# Designing a nanobody against lysyl-tRNA synthetase

Target, lysyl-tRNA synthetase from Photobacterium (possibly a single domain): MKLSQLKHWLKSSEGQIPKCVLTSYAGQSDYLMEIEYKHQLAPLKNEQDEMLYFQSIEQVKSLLRPLGITSVVLRIIDPYDEFSPDGQLSTCREDMIISL

Starting nanobody, numbered sequentially along its chain: EVQLVESGGGLVQPGGSLRLSCAASGRTDSILVVGWFRQAPGQEREFVALIIWFNGKTDYSDSAKGRFTISRDNAKNTVYLQMNSLKPEDTGVYFCAALVSGYRTSTYWGQGTQVTVSS

Folding the sequences together gives this model.
């Protein structure tokens, strides 16, 4: 989803705020934002269709507050997880709600 | 959904090299991480290397550091594992795996490719 599409959707959604998920990786300082769209999470992208990254929660607040978004879900992924007994690449997710 | 197909496995002498490929298809713009794992007979599957999709940062197991290199070709949606200075203990089935974004994060696995290091 492009940032311009999100802005357009928020103006037409009659005050409905989409679920915003901010993904961080253990040992990394970069944040990826995903927006709930068509019952799936889609990465937020610029006009060149490149994924948007944020280097701090403050950058996220500066973008989202003017759009009327007051909370996000923080999802932490550990890409170097031990294998579970079923052999999948597991994540240590801590879904937290952050007030903006 | 994401589908993963490994290739490039085979028989190689100690000290030799192989390059494994993992071709991704489907919802490839939702991939968060791709990793390589290996499993020898009677052993648990172990981590080898990973690459974070959106920033290209990599990490390696202790046994892979200095010998193996994970890389990505964005144009082909393909991840590579360059394996140099191969040893008999590197023998096993090598799997690629993708961590994919969604309402729940999901993991997809390839079928595996056999690597055998023997004289």
């Amino acid at each position: 989803m492009k940032l311009s599409q999100l802005k357009h959707w928020l103006k037409s959604s009659e005050g409905q705020i989409p679920k915003c998920v901010l993904t961080s990786y253990a040992g990394q300082s970069d944040y990826l934002m995903e927006i709930e769209y068509k019952h799936q999470l889609a990465p937020l992208k610029n006009e060149q269709d490149e994924m948007l990254y944020f280097q701090s929660i403050e950058q996220v607040k500066s973008l989202l507050r003017p759009l009327g978004i007051t909370s996000v879900v923080l999802r932490i992924i550990d890409p170097y997880d031990e294998f579970s007994p079923d052999g999948q690449l597991s994540t240590c997710r801590e879904d937290m709600i952050i007030s903006l | 959904e994401v589908q993963l197909v490994e290739s490039g496995g085979g028989l190689v002498q100690p000290g030799g090299s192989l390059r494994l490929s993992c071709a991704a298809s489907g919802r490839t713009d939702s991939i968060l991480v791709v990793g390589w794992f290996r499993q020898a007979p009677g052993q648990e599957r172990e981590f080898v290397a990973l690459i974070i999709w959106f920033n290209g940062k990599t990490d390696y197991s202790d046994s892979a550091k200095g010998r193996f290199t994970i890389s990505r070709d964005n144009a082909k949606n393909t991840v590579y594992l360059q394996m140099n200075s191969l040893k008999p203990e590197d023998t096993g089935v090598y799997f690629c795996a993708a961590l994919v974004s969604g309402y729940r994060t999901s993991t997809y696995w390839g079928q595996g490719t056999q690597v055998t290091v023997s004289s």

Every structure and binding outcome here is a computed prediction, and none comes from an assay.

## Around target Phe83 and Asp30

What does T107S, in the binder's CDR3, do to the starting design? It ranks better and becomes the reference, the best design so far, on which mutations are made until another outranks it. The start has no reliable placement on the target, whereas Ser107 now packs against target Phe83 and hydrogen-bonds to the backbone of target Ser84. With no earlier contacts to compare, why losing a methyl group helps is unclear.

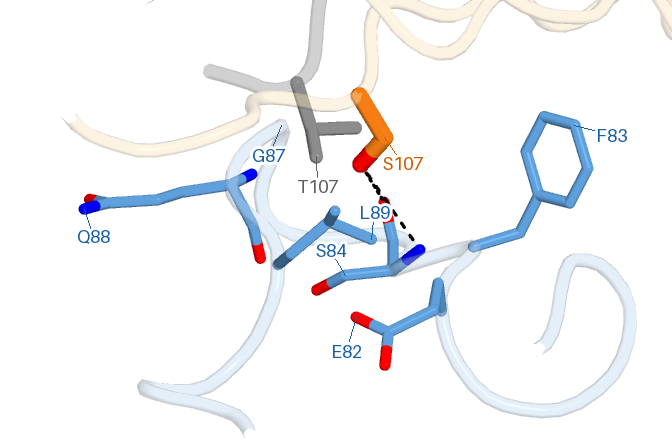
T107S near target Phe83 and Ser84, with the old side chain gray, the new one orange and target residues blue. Dashes in these pictures mark polar contacts in a single prediction; the text follows the consensus of the predictions, so the two can differ.

How does D29G/K57R/A98P, one mutation in each CDR, fare? The design ranks worse and cannot be placed with confidence. In the reference, binder Lys57 forms a salt bridge with target Asp30, while binder Asp29 and Ala98 only graze the target. Arginine keeps the charge but might disturb the bridge's geometry, and glycine and proline both alter backbone freedom, so any of the three could be responsible.

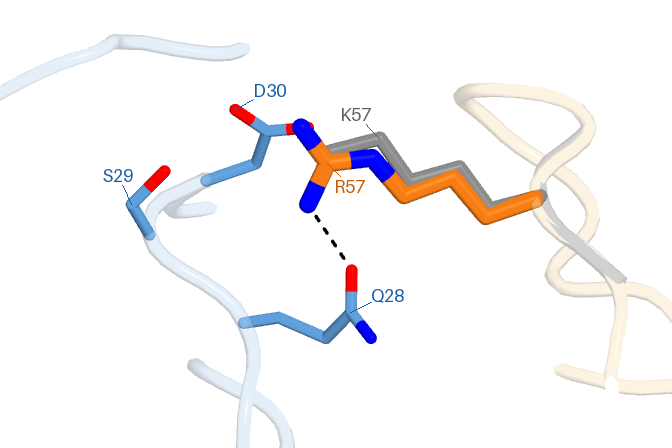
K57R beside target Gln28, Ser29 and Asp30.

What about V33R alone, in CDR1? It ranks worse, with no dependable binding mode. Binder Val33 rests against target Tyr25 and Phe83, and a long, charged side chain probably fits poorly where a small hydrophobic one meets aromatic rings.

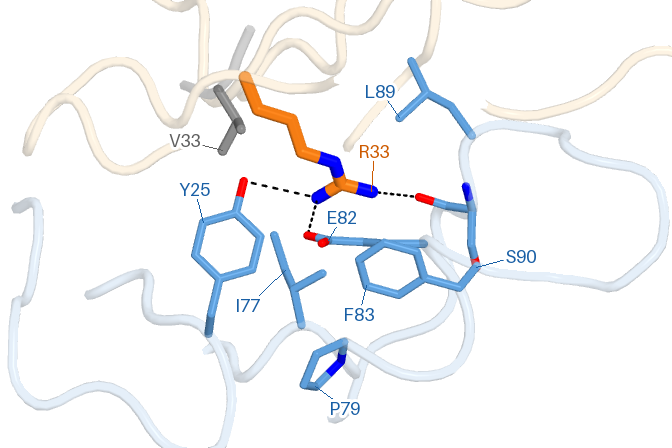
V33R among target Tyr25, Pro79 and Phe83.

## The target's strands at Glu34, Glu36 and Arg75

What happens when CDR3 takes L99M/S101P/Y103S? This design ranks far worse, and its placement becomes uncertain. In the reference, Leu99 lies against target Pro79, Glu82 and Phe83, binder Ser101 hydrogen-bonds to target Glu34, and binder Tyr103 hydrogen-bonds to target Glu36. Proline has no donor to offer a glutamate, and serine lacks tyrosine's reach. Both are plausible costs, but they cannot be separated here.

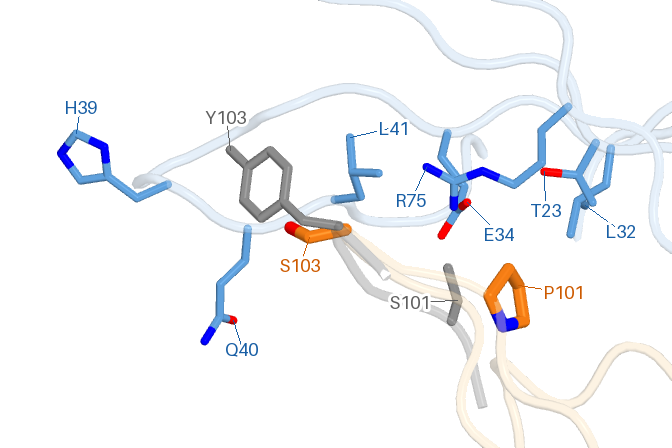
Y103S and S101P with target Glu34, His39, Gln40 and Arg75.

Where does another CDR3 set, G102V/R104T/S107Y, land? It too ranks far worse, without a convincing pose. The backbone of binder Gly102 hydrogen-bonds to target Arg75 in the reference, while binder Arg104 has no lasting partner. Valine may restrict that backbone, or tyrosine may be too bulky for the spot Ser107 occupies beside target Phe83.

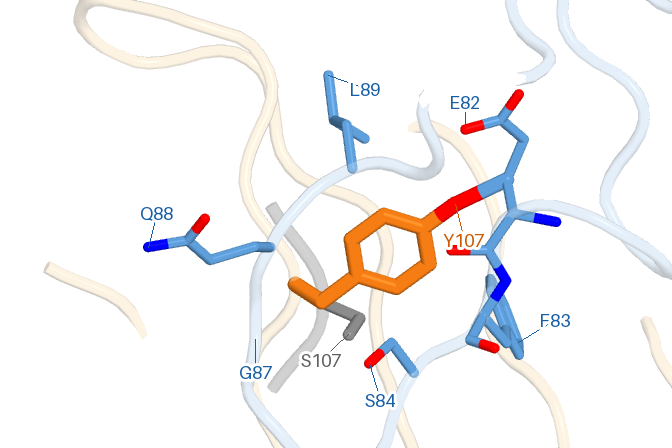
S107Y near target Phe83, Ser84 and Leu89.

And if CDR3 receives L99I/Y103I? The ranking is about the same, so the reference stays. Ile99 keeps leucine's partners. Ile103 gives up the hydrogen bond to target Glu36 but packs against target Glu36, His39 and Leu41, and its backbone still bonds to target Arg75. Contacts elsewhere are both gained and lost. Isoleucine appears acceptable at each position, which suggests the tyrosine hydroxyl is dispensable.

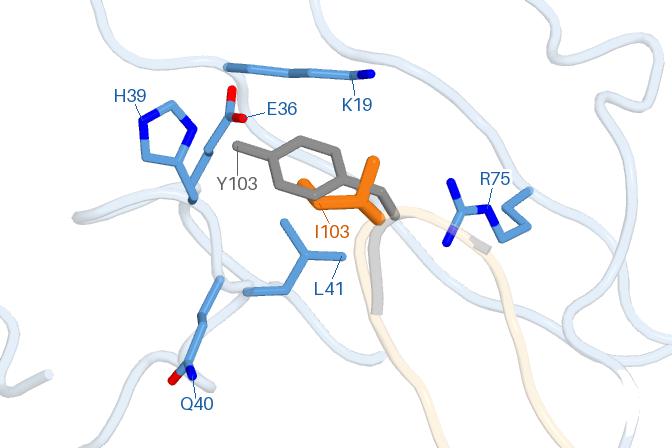
Y103I beside target Glu36, His39, Leu41 and Arg75.

What follows from L32R in CDR1? The design ranks better and is the new reference. Binder Leu32 only brushes target Tyr25, Leu32 and Ile77. Arginine packs against the first two and forms a salt bridge with target Glu34, although binder Tyr103 loses its contacts with target Glu36 and His39. The likely advantage is that arginine lays its aliphatic stem on a hydrophobic patch while its charged tip reaches the neighbouring acid.

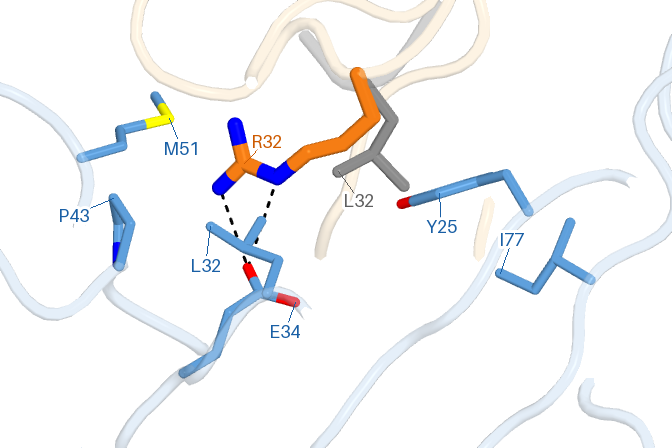
L32R with target Tyr25, Leu32 and Glu34.

How does A98N/S101V/S106T, all in CDR3, compare? It ranks worse, and no trustworthy pose emerges. Binder Ala98 and Ser106 make only glancing contact in the reference, but Ser101 donates a hydrogen bond to target Glu34. Valine cannot do that, which makes it a reasonable suspect, though it is not tested alone.

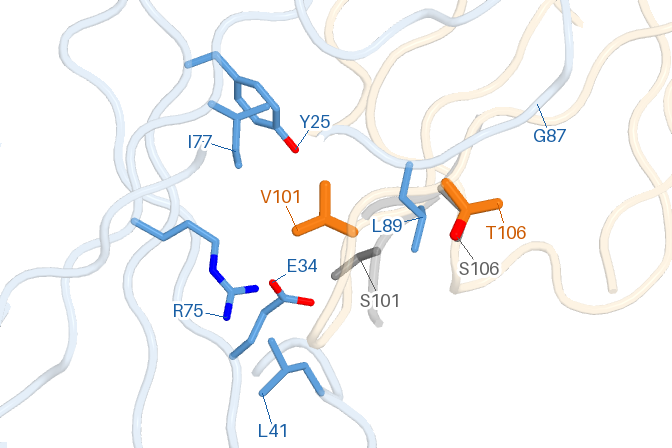
S101V and S106T near target Glu34, Arg75 and Leu89.

What of A97Y/S101F, in the same loop? This pair ranks far worse and leaves the binder without a clear placement. Both mutations put rings where small side chains meet the target, Ala97 at target Phe83 and Ser101 at target Glu34. Crowding, loss of the serine's hydrogen bond, or both could account for the result.

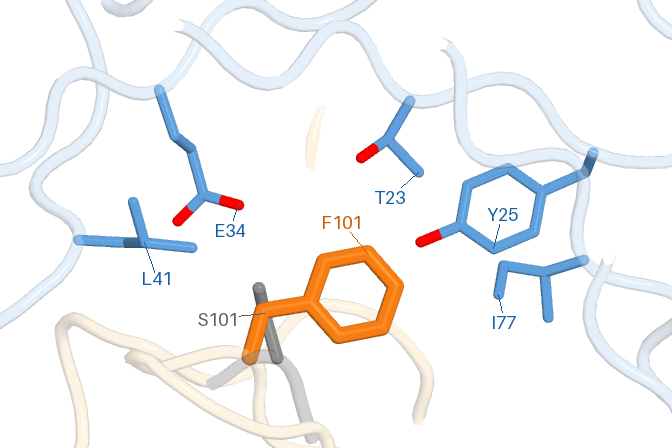
S101F among target Tyr25, Glu34, Leu41 and Ile77.

What does Y103I/R104P in CDR3 bring? It ranks better, and both mutations are carried forward. Tyr103, by now only skimming target Arg75, gives way to an isoleucine that packs against target Glu36 and Leu41. Pro104 drops arginine's contact with target Ser90, while binder Thr105 gains a hydrogen bond to target Arg75. Renewed packing and a stiffer loop may each contribute, but neither mutation can take sole credit.

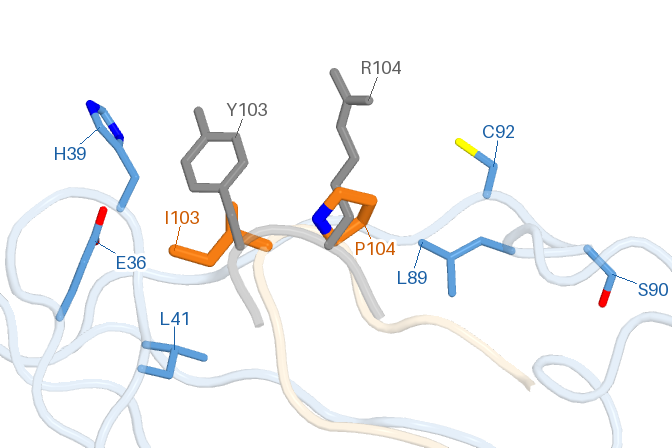
Y103I and R104P with target Glu36, Leu41 and Ser90.

## The target loop from Pro79 to Ser84

What is the effect of G35R, at the end of CDR1? The design ranks far worse. Gly35 scarcely meets target Phe83, whereas arginine hydrogen-bonds to the backbone of target Asp81. Other contacts appear too, but binder Val33 and Phe37 lose target Phe83, and binder Asn55 loses target Tyr53. In this setting, making room for arginine seems to cost more than the new contacts return.

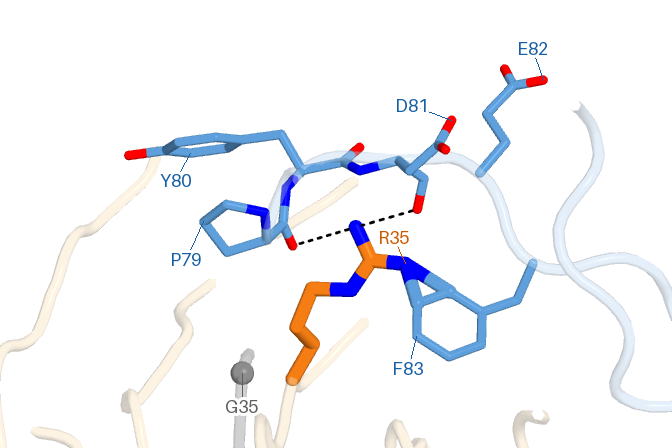
G35R beside target Pro79, Asp81 and Phe83.

How does S107V in CDR3 turn out? It ranks about level with the reference, which keeps its serine. Valine packs against target Glu82 and Phe83, while both this position and binder Trp109 lose their hydrogen bonds to the backbone of target Ser84. Added packing may offset the lost polar contacts. Since valine is shaped much like threonine, branching alone is unlikely to explain the earlier gain from T107S.

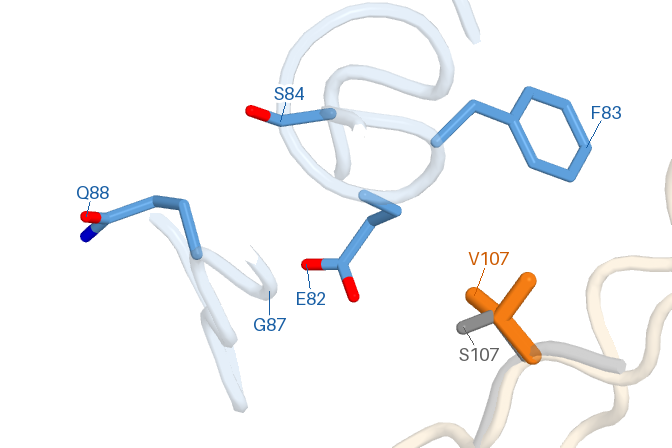
S107V near target Glu82, Phe83 and Ser84.

What comes of G35R/N55S, spanning CDR1 and CDR2? It ranks far worse, with no reliable pose. In the reference, Asn55 hydrogen-bonds to target Gln28 and Asp30 and leans on target Tyr53. Shortening it might matter, but G35R alone already ranks far worse on this reference, so the design says little about Ser55.

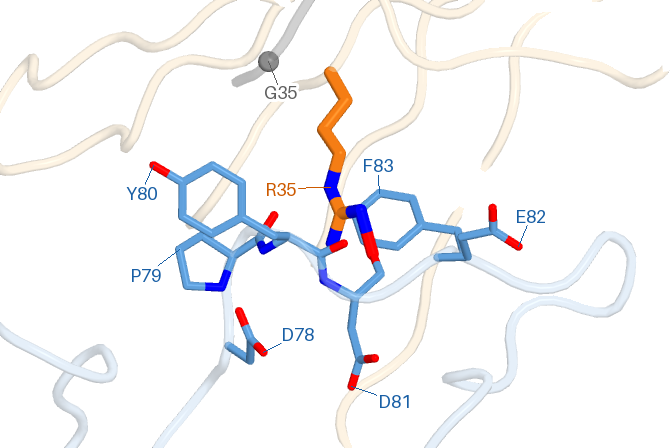
G35R with target Asp78, Pro79, Asp81 and Phe83.

Where does I52Y in CDR2 leave the design? It ranks worse. Tyrosine retains isoleucine's contacts with target Tyr25 and Gln28 and also reaches target Pro79. Meanwhile binder Leu50 loses that proline, binder Phe54 loses target Leu32, and binder Asn55 loses target Tyr53. The larger ring apparently gains its contact at its neighbours' expense.

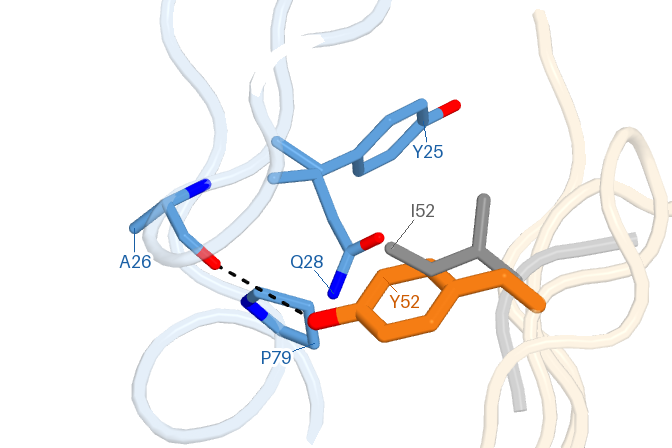
I52Y among target Tyr25, Gln28 and Pro79.

What happens with D29S/G35R/L99I, across CDR1 and CDR3? This design ranks better and takes over as the reference. Binder Ser29, like the aspartate before it, hardly meets target Met51. Arg35 hydrogen-bonds to the backbone of target Pro79 and Asp81, and Ile99 trades target Glu82 for target Ile77. Binder Phe37, Arg45 and Trp109 now pack against Glu82, although binder Arg32 and Val33 lose some packing.

A mutation that is costly alone thus belongs to an improvement here. Perhaps isoleucine at position 99 lets the target loop settle around Arg35, but a contribution from D29S cannot be excluded.

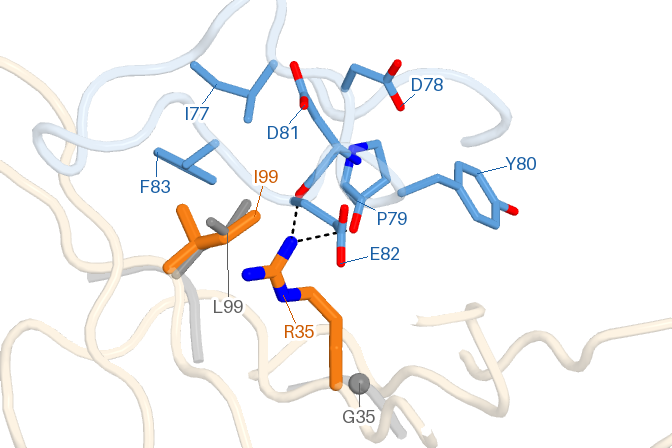
L99I and G35R with target Ile77, Pro79, Asp81 and Glu82.

## Around target Tyr25, Asp30 and Tyr53

How does N55S/A97G, in CDR2 and CDR3, fare? It ranks better, and the reference now includes both. Ser55 keeps asparagine's hydrogen bond to target Asp30 and its packing against target Tyr53. Binder position 97 has no persistent contact before or after. Binder Arg35 gains packing against target Pro79, but otherwise the contacts do little to explain the improvement.

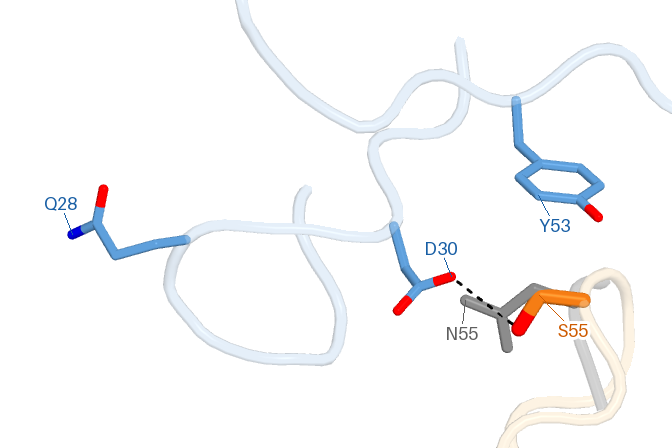
N55S beside target Gln28, Asp30 and Tyr53.

What about R32E/I52P, in CDR1 and CDR2? The pair ranks far worse. Binder Glu32 hydrogen-bonds to target Tyr25 and keeps some packing, but it puts a negative charge near target Glu34, where arginine makes a salt bridge. Pro52 loses isoleucine's contact with Tyr25 and only grazes target Gln28. Repulsion is a likely cause, consistent with the gain from L32R, though proline may also distort CDR2.

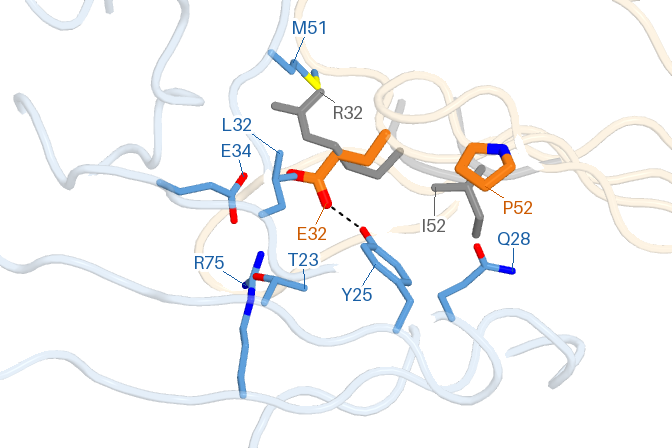
R32E and I52P with target Tyr25, Gln28, Leu32 and Glu34.

What results from F54W/S55V/G102E, in CDR2 and CDR3? It ranks far worse. Trp54 keeps most of phenylalanine's partners but loses target Asp30, and Val55 touches that aspartate without hydrogen-bonding to it. Glu102 preserves the backbone bond to target Arg75, while binder Phe37 and Arg45 lose packing against target Glu82. The missing hydrogen bond, the bigger ring or an extra acid facing an acidic surface could each be at fault.

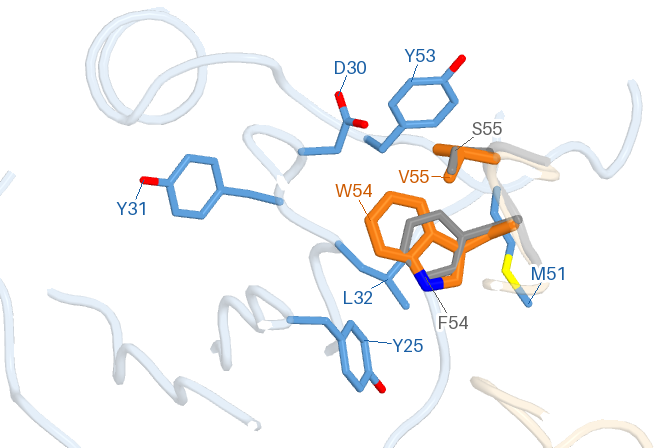
F54W and S55V among target Tyr25, Asp30, Met51 and Tyr53.

## The whole interface

The best design overall is the one made by N55S/A97G. It ranks far better than the start, has a confidently predicted interface, and carries D29S/L32R/G35R/N55S/A97G/L99I/Y103I/R104P/T107S.

Its sequence: EVQLVESGGGLVQPGGSLRLSCAASGRTSSIRVVRWFRQAPGQEREFVALIIWFSGKTDYSDSAKGRFTISRDNAKNTVYLQMNSLKPEDTGVYFCGAIVSGIPTSSYWGQGTQVTVSS

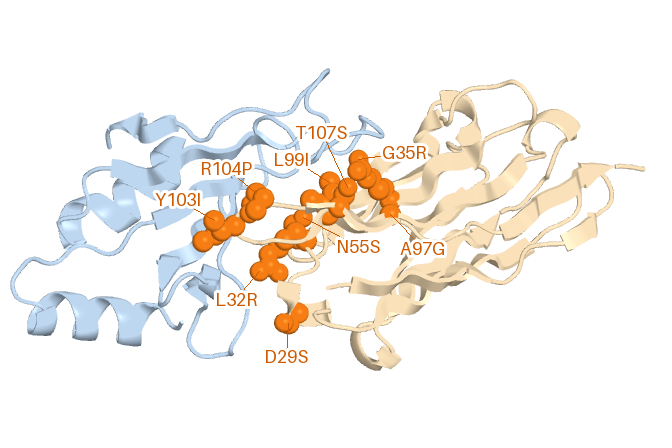
The final complex, with the target pale blue, the binder pale orange and side chains that differ from the start as orange spheres.

So what does this target want from a binder? The predictions favor positive charges and hydrogen-bond donors facing its acids. Binder Arg32 and Ser101 meet target Glu34, binder Ser55 and Lys57 meet target Asp30, and framework Arg45 pairs with target Glu82. Binder Ser107 ends up bonded to target Asp86, although valine is tolerated there in an earlier reference.

They also favor hydrophobic side chains of fitting size. Binder Val33 and Ile52 cover target Tyr25, and binder Phe54 spans target Tyr25, Leu32, Met51 and Tyr53. Binder Phe47 and Leu50 lie against target Tyr80, binder Ile99 against target Ile77 and Pro79, and binder Ile103 against target Leu41. Nearby, the binder's Gly102 backbone and Thr105 hold target Arg75. Binder Arg35 grips the backbone of the target's Pro79 loop, but is favored only in designs that also carry Ser29 and Ile99.

The predictions disfavor arginine at binder position 33 and tyrosine at 52. Less certainly, because the mutations come in groups, they disfavor an acid at 32 and replacing Ser101 or Gly102. An added contact does not ensure better predicted binding, so judge each mutation also by what its neighbours keep or lose.